# Recognizing a loop and its basic flank: a minibinder for a bacterial methyltransferase

The site on this bacterial protein-glutamate O-methyltransferase poses a problem of mixed chemistry. A loop presents nonpolar leucine and proline side chains along with a polar backbone, and beside it lies a patch of arginines and lysines, charged at their tips but hydrocarbon along their stems. A partner, here a 72-residue helical minibinder, has to meet both with one surface.

Target sequence: MIKITPDEVNLISRYIHRVSGILLDQTKAYLIESRLGRLVEEMGLSSYRALYEKVRFDGSKTLERKIIDAITTNETLFFRDASPFQLLQHKILPDLIDRRSGKSSGLLPISIRIWSAGCSTGQEVYSIAIVLKELLPDLRKFRIKLLGTDISDSAIAQASYGQYSKFEIERGLPRDKLLKYFNANGNHWKVKDEIRAMATFKKQNLMESFLGLGRFDIIFCRNVAIYFPLEDRKKLFEKIANSLEGDGYLIIGASESLTGICSRFEPKRHLKSVFYQLRE

Starting binder sequence: GKRPERVFTRRQMVLIAAEVWRKAKGDLEEAEDWLQAVFALRNPPPKQRKEFYKLIRKLKANGGDAEKLLRE

A model of the two together, with the target as the first chain:
């Protein structure tokens, strides 16, 4: 296959960082080849430099979107790292609901707004929706807004359609939940309408403004911030802090920490699992 | 017999609309979305649903002053 040169790594990585925020260095040459090599071959190009020149002059942005899709779509799975969903089920939702019920005049449903920032192909969002469906016996008592966002057009299209292959299902979805919440569709499984209706999906670059998204009670930002340079991560979590209700919850990846990233967040622990809230 | 749809007094409608407006933090689209959730929970008749939208617009115009609406 076509090999990328060190000069081409510099060229491609600067471009990818500019359009996505993702930082790739010389140690990631193999990743660029793995993700973009097929595109280079399909277009009949002789080099990665030729790919860059093509995208640079593509006024339609079609090639740019294909490059972003190729570089940013990472595989995920349903109920990834069980701990966040256990936190949601056993700590976060019960405490949030109790607090909101205690302050309620009794006139309105209890509002719960959740954002999955960097939702990929939607498995995280649908895992959250399943937790909500199982925990809350009468959803009419709640105003639930569940938003999934990702920079990848192809990931959002799959998430919105809600259809998954046998391989994607077998990566984390328990069989009892598969049978309850998905319909067989040929060799694939499609989320049932009752679960699909709980979620909204939008394209969003986390390096851009969050204007128009509103504020959230719970934000998941897991396994995505690790791809950004330190200064971009700091800016990201400042914007996340501004998007979180004062009593809201932030959940990040199991191997991540906000130490040195954003001092507005205080870590909290429940049974060896960590979540974050804004300092008072 | 068939159970009747819920019917609110005007005072109840004003109080609900005022709380919806406060929850929406001055955003008309958010307030109208809140009303959809209230309708799902409370199932008021169509005439009252239209009146709720009117009350939200009045609250927007008067800066959220529910007491003015109660006096009308």
């Amino acid at each position: 296959m076509i090999k990328i040169t060190p000069d081409e790594v510099n060229l491609i990585s600067r471009y990818i960082h500019r359009v996505s925020g993702i930082l790739l260095d010389q140690t990631k040459a193999y990743l660029i080849e793995s993700r973009l090599g097929r595109l280079v071959e399909e277009m009949g190009l002789s080099s990665y430099r030729a790919l860059y020149e093509k995208v640079r002059f593509d006024g339609s942005k079609t090639l740019e979107r294909k490059i972003i899709d190729a570089i940013t779509t990472n595989e995920t799975l349903f109920f990834r790292d069980a701990s966040p969903f256990q936190l949601l089920q056993h700590k976060i939702l019960p405490d949030l609901i109790d607090r909101r019920s205690g302050k309620s005049s009794g006139l309105l449903p209890i509002s719960i707004r959740i954002w999955s920032a960097g939702c990929s192909t939607g498995q995280e969002v649908y895992s959250i929706a399943i937790v909500l469906k199982e925990l809350l016996p009468d959803l009419r008592k709640f105003r639930i807004k569940l938003l999934g966002t990702d920079i990848s057009d192809s990931a959002i299209a799959q998430a919105s359609y809600g259809q998954y292959s046998k391989f994607e299902i077998e990566r984390g979805l328990p069989r009892d939940k598969l049978l309850k919440y998905f319909n067989a569709n040929g060799n694939h499984w499609k989320v049932k309408d009752e679960i699909r209706a709980m979620a909204t999906f939008k394209k969003q670059n986390l390096m851009e403004s969050f204007l128009g998204l509103g504020r959230f009670d719970i934000i998941f930002c897991r396994n995505v911030a690790i791809y950004f340079p330190l200064e971009d991560r700091k800016k990201l979590f400042e914007k996340i802090a501004n998007s979180l209700e004062g009593d809201g919850y932030l959940i990040i990846g199991a191997s991540e920490s906000l130490t040195g990233i954003c001092s507005r967040f205080e870590p909290k622990r429940h049974l060896k699992s960590v979540f974050y809230q804004l300092r008072e | 017999g068939k159970r009747p749809e819920r019917v609110f007094t005007r005072r109840q409608m004003v109080l609900i609309a005022a709380e919806v407006w406060r929850k929406a933090k001055g955003d008309l689209e958010e307030a109208e979305d809140w009303l959809q959730a209230v309708f799902a929970l409370r199932n008021p008749p169509p005439k009252q649903r239209k009146e709720f939208y009117k009350l939200i617009r009045k609250l927007k115009a008067n800066g959220g002053d529910a007491e003015k609406l109660l006096r009308e």

All structures and binding effects described here are inferred by computation, not observed in experiments.

In the starting complex, the binder's first helix meets the target loop, with I16 against target L107 and E19, V20 and K23 around target L108. On the second helix, E30 forms a salt bridge with target R143, and D33 with target R143 and K145. Binder W34 lies across target L108, P109, S111 and R143, while binder A37, L41 and R42 continue the contact surface.

Each mutant is compared with its parent, the best design at that point.

## V7T/L41Y

Predicted binding after V7T/L41Y is better than that of the parent. Binder L41 touches target P109 and K141; tyrosine keeps these contacts and extends to L107, L108 and R140. Binder R3 also comes to rest against target R140. Position 7, in a binder loop, has no lasting contact as either valine or threonine.

The likely explanation is that a broad aromatic ring spans the loop and the basic patch, although the mutations are not tested separately. Both are carried forward.

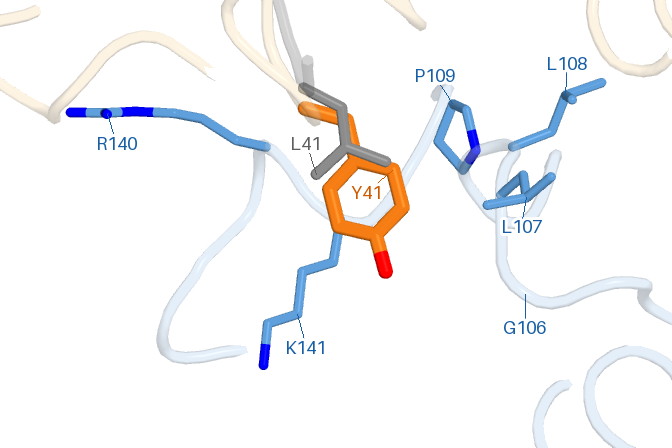
L41Y, with the old side chain in gray, the new one in orange, and target G106 to P109, R140 and K141 in blue. The close-ups each come from a single predicted structure, whose polar contacts are dashed; the text counts only contacts that most of the models share.

## G1M/A40K

Under G1M/A40K, computed affinity for the target holds steady. Neither glycine nor methionine at the binder's amino terminus engages the target consistently. At position 40 in the second helix, lysine only grazes target R140, as alanine does. Its flexible chain may keep the like charges apart without adding useful contact. The parent is retained.

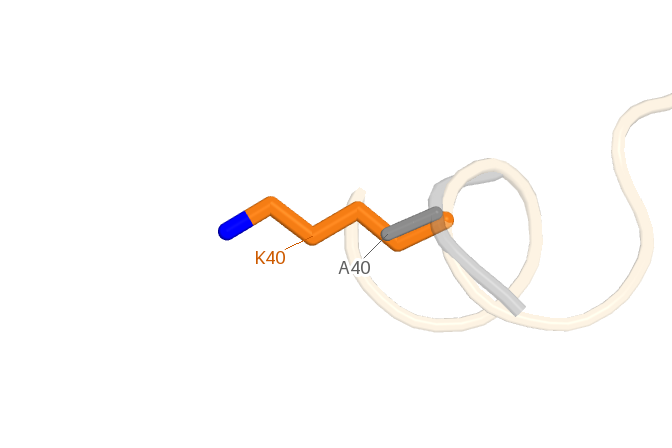
A40K, with no target residue close enough to be drawn.

## V20I/R42Y

For V20I/R42Y, the model expects binding to fall. Isoleucine at binder position 20 leans on target L108, as valine does. Binder R42 hydrogen-bonds to the backbone of target G106 and L107, whereas tyrosine bonds only to L107 and lies against that residue. Meanwhile, binder Y41 loses touch with target L108.

A second ring may disturb the seating of its neighbor, but the extra bulk at position 20 could also contribute. Neither mutation is kept.

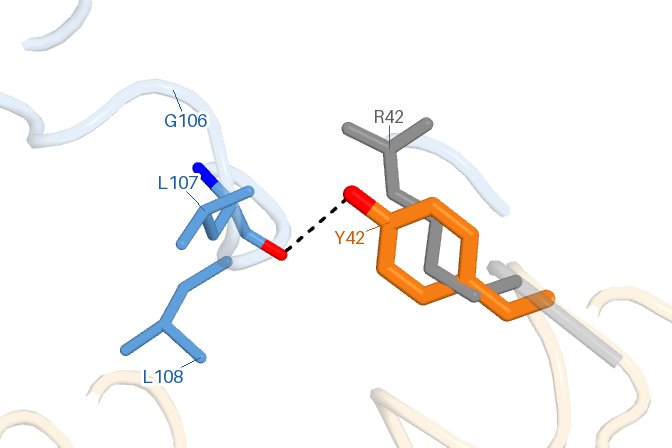
R42Y beside target G106, L107 and L108.

## A37S/A40V

A37S/A40V is expected to improve binding. Both positions lie on the binder's second helix, facing arginines. Serine preserves alanine's contact with target R143, and valine turns a glancing approach to target R140 into close packing. Elsewhere, binder Y41 gives up its contact with R140, and binder E19 loses a hydrogen bond to target S105.

Valine plausibly suits the arginine's hydrocarbon stem, and a small hydroxyl suits polar surroundings, but the credit cannot be divided. This mutant becomes the parent.

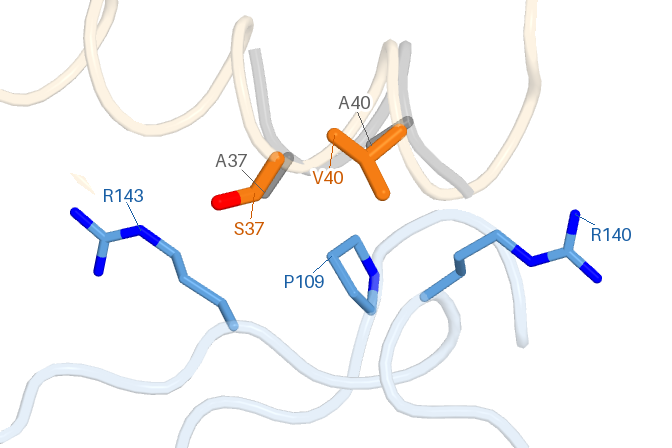
A37S/A40V with target P109, R140 and R143.

## Y41H

Binding after Y41H is predicted to be far worse than that of the parent. In this parent, binder Y41 contacts target L108, P109 and K141 and hydrogen-bonds to the backbone of G106. Histidine stays against P109 and K141 but loses L108 and G106. New hydrogen bonds to target R140, from the histidine and from the backbone of binder G1, do not make up the difference.

Aromatic character alone thus seems insufficient: the smaller, more polar ring appears to lack tyrosine's reach into the loop. Y41 stays.

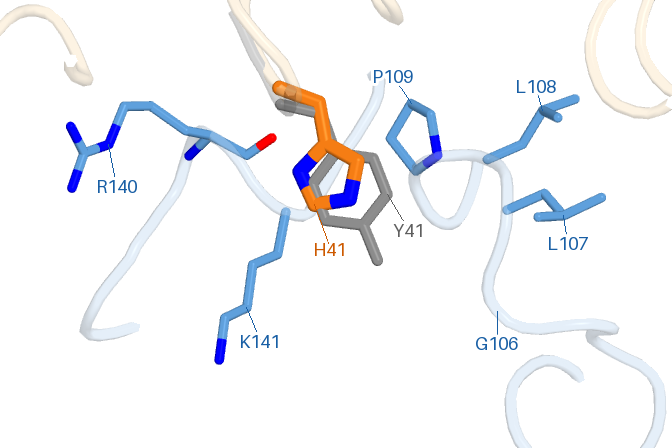
Y41H among target G106 to P109, R140 and K141.

## S37W

Under S37W, predicted affinity goes down sharply. Binder S37 sits directly against target R143, but the tryptophan mutant cannot be placed reliably, so its contacts offer no explanation. A reasonable inference is that a space that accepts alanine or serine has no room for an indole ring. The mutant is set aside.

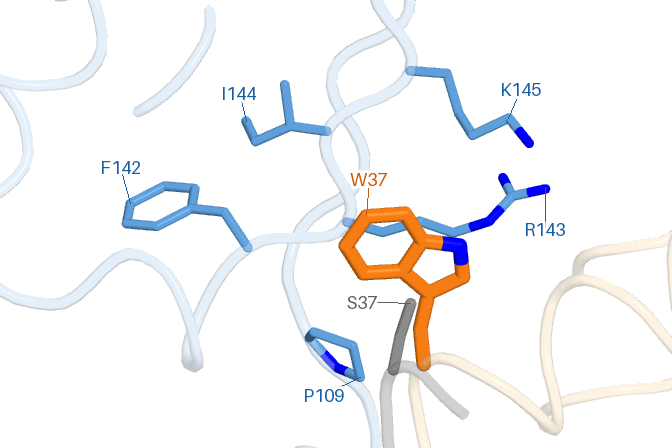
S37W with target P109 and F142 to K145.

## Y41Q/R42W

For Y41Q/R42W, the model expects a fall in binding. Glutamine at binder position 41 contacts target P109, R140 and K141, but lacks tyrosine's hold on L108 and the G106 backbone. Tryptophan at position 42 retains arginine's packing and backbone hydrogen bond with target L107, though not the bond to G106.

Reduced coverage of the loop would fit the Y41H result, and a bulky ring at 42 would fit V20I/R42Y. Either or both may be responsible, and the parent stands.

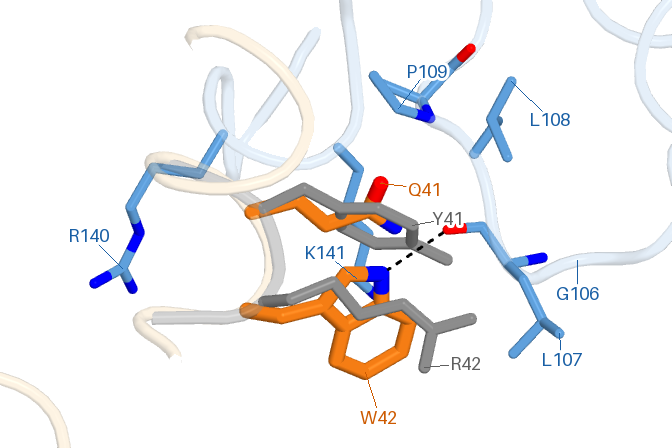
Y41Q/R42W facing target G106 to P109, R140 and K141.

## R42Q

R42Q is expected to strengthen binding. Glutamine keeps the hydrogen bond to the backbone of target L107, while giving up arginine's packing against that residue and its bond to G106. The gains appear elsewhere: binder Y41 adds contacts with target L107 and R140, and binder E19 recovers its hydrogen bond to target S105.

A shorter, neutral side chain may let its neighbors settle more closely, and it removes a positive charge near a basic surface. The result also suggests that the missing G106 bond does not by itself explain the mutants with aromatic residues here. R42Q is carried forward.

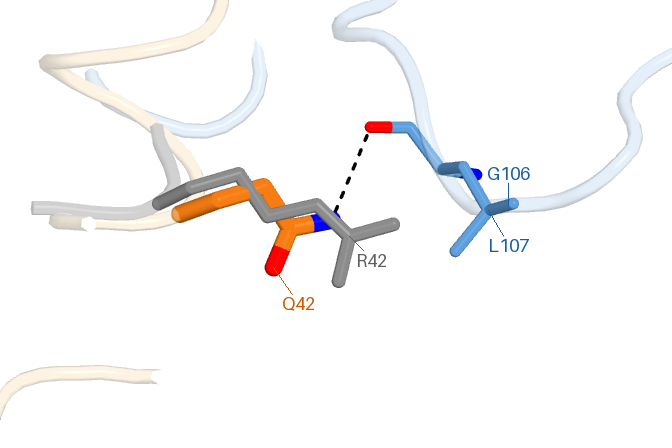
R42Q next to target G106 and L107.

## V14I

Modelled binding after V14I is on par with that of the parent. Position 14 belongs to the binder's first helix, but neither side chain makes lasting contact with the target. The added carbon apparently contributes nothing to the interface, and valine is retained.

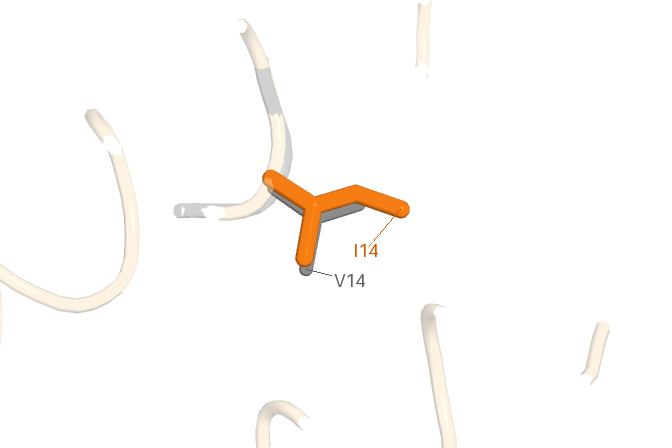
V14I, with no target residue near enough to appear.

## E30K

Under E30K, computed affinity goes down. Binder E30, on the second helix, forms a salt bridge with target R143, whereas lysine finds no stable partner. Binder S37 gains a hydrogen bond to R143, but this does not offset the change. The probable cost is the lost ion pair, perhaps compounded by repulsion between like charges. The glutamate stays.

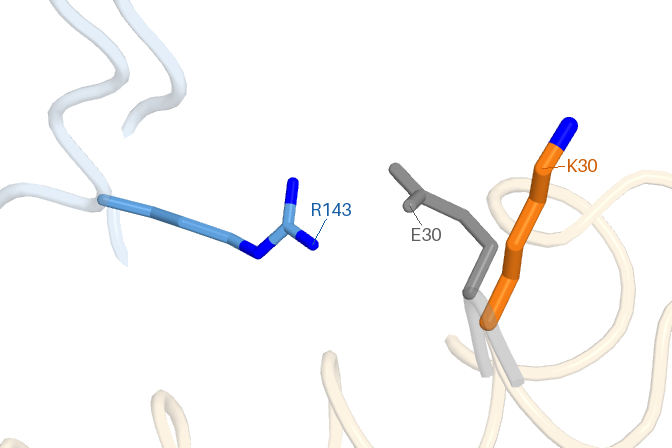
E30K and target R143.

## P4K

For P4K, the model expects binding to hold. Replacing proline with lysine frees the backbone and adds a charge in the binder's amino-terminal loop, but neither residue engages the target persistently. The parent is unchanged.

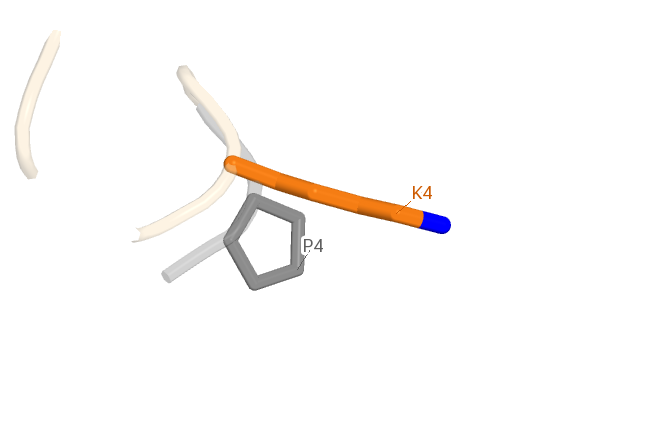
P4K, with no target residue within drawing range.

## G1M

G1M is expected to leave binding as it is. The binder's first residue has no consistent target contact before or after the mutation, so methionine's nonpolar surface presumably goes unused. This agrees with G1M/A40K, and the mutation is not adopted.

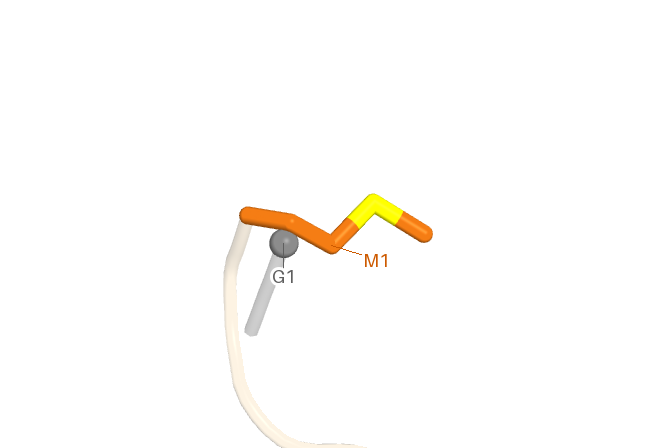
G1M, with no target residue close enough to show.

## V20I/E30P

Predicted binding after V20I/E30P is much worse than that of the parent. Binder position 20 still touches target L108, but proline at 30 abolishes the salt bridge to target R143. Hydrogen bonds appear from binder S37 to R143 and from the binder G1 backbone to target R140, without rescuing the mutant.

Proline lacks a backbone amide hydrogen and may distort the second helix, which could explain a larger loss than with E30K. V20I is not isolated and may share the cost. Both are discarded.

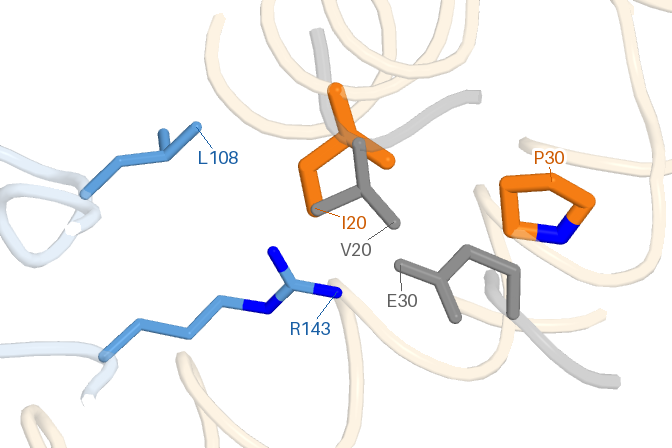
V20I/E30P with target L108 and R143.

## V14I/R57K

Under V14I/R57K, predicted affinity stays level. These conservative mutations preserve a branched nonpolar side chain in the binder's first helix and a positive charge in its third. Neither position has a lasting target contact in either form, and the parent is kept.

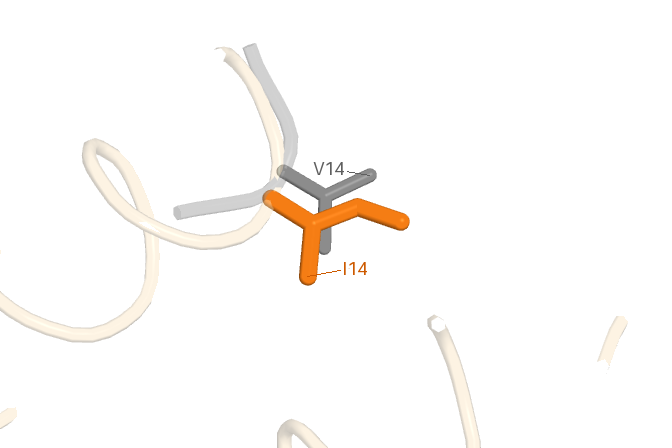
V14I, with no target residue sufficiently close to be included.

## R22E

For R22E, the model expects binding to remain about the same. Although binder position 22 adjoins K23 in the first helix, neither arginine nor glutamate there holds a contact with the target. Comparison with E30K suggests that charge matters chiefly where it has a nearby partner. The mutation is not taken up.

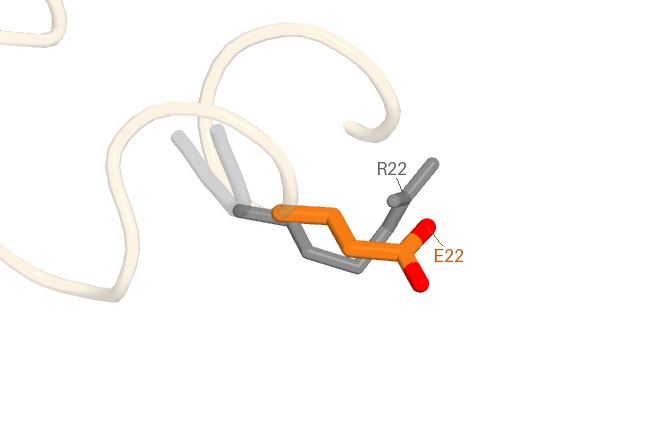
R22E, with no target residue near enough to draw.

## What the site asks of a binder

The best design is the R42Q mutant, which carries V7T/A37S/A40V/L41Y/R42Q relative to the start. Its predicted binding is far better than that of the starting binder, and its interface is modelled with confidence.

Final binder sequence: GKRPERTFTRRQMVLIAAEVWRKAKGDLEEAEDWLQSVFVYQNPPPKQRKEFYKLIRKLKANGGDAEKLLRE

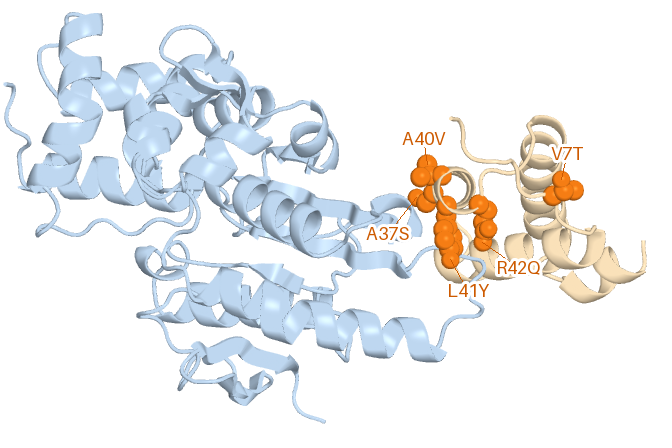
The whole final complex, with the target in pale blue, the binder in pale orange, and side chains that differ from the start as orange spheres.

At the target loop, the predictions favor broad nonpolar coverage combined with hydrogen bonds. Binder I16, E19, V20, K23 and W34 surround target L108, with E19 also bonding to S105. Tyrosine is the preferred residue among those tried at binder position 41, where it reaches from the target G106 backbone across to R140 and K141. Beside it, neutral glutamine at 42 supplies a bond to the target L107 backbone.

At the basic patch, the predictions favor an acidic side chain at binder position 30, paired with target R143. Binder D33 makes similar salt bridges, although it is never varied. A small residue at 37 and a modest nonpolar one at 40 are favored together.

The predictions argue against shorter polar replacements for Y41, great bulk at 37, and lysine or proline at 30. Large rings at 42 also look unfavorable, though, like the proline, they are tested only alongside another mutation. Changes at binder positions without lasting target contacts, such as 1, 4, 14, 22 and 57, offer no predicted gain.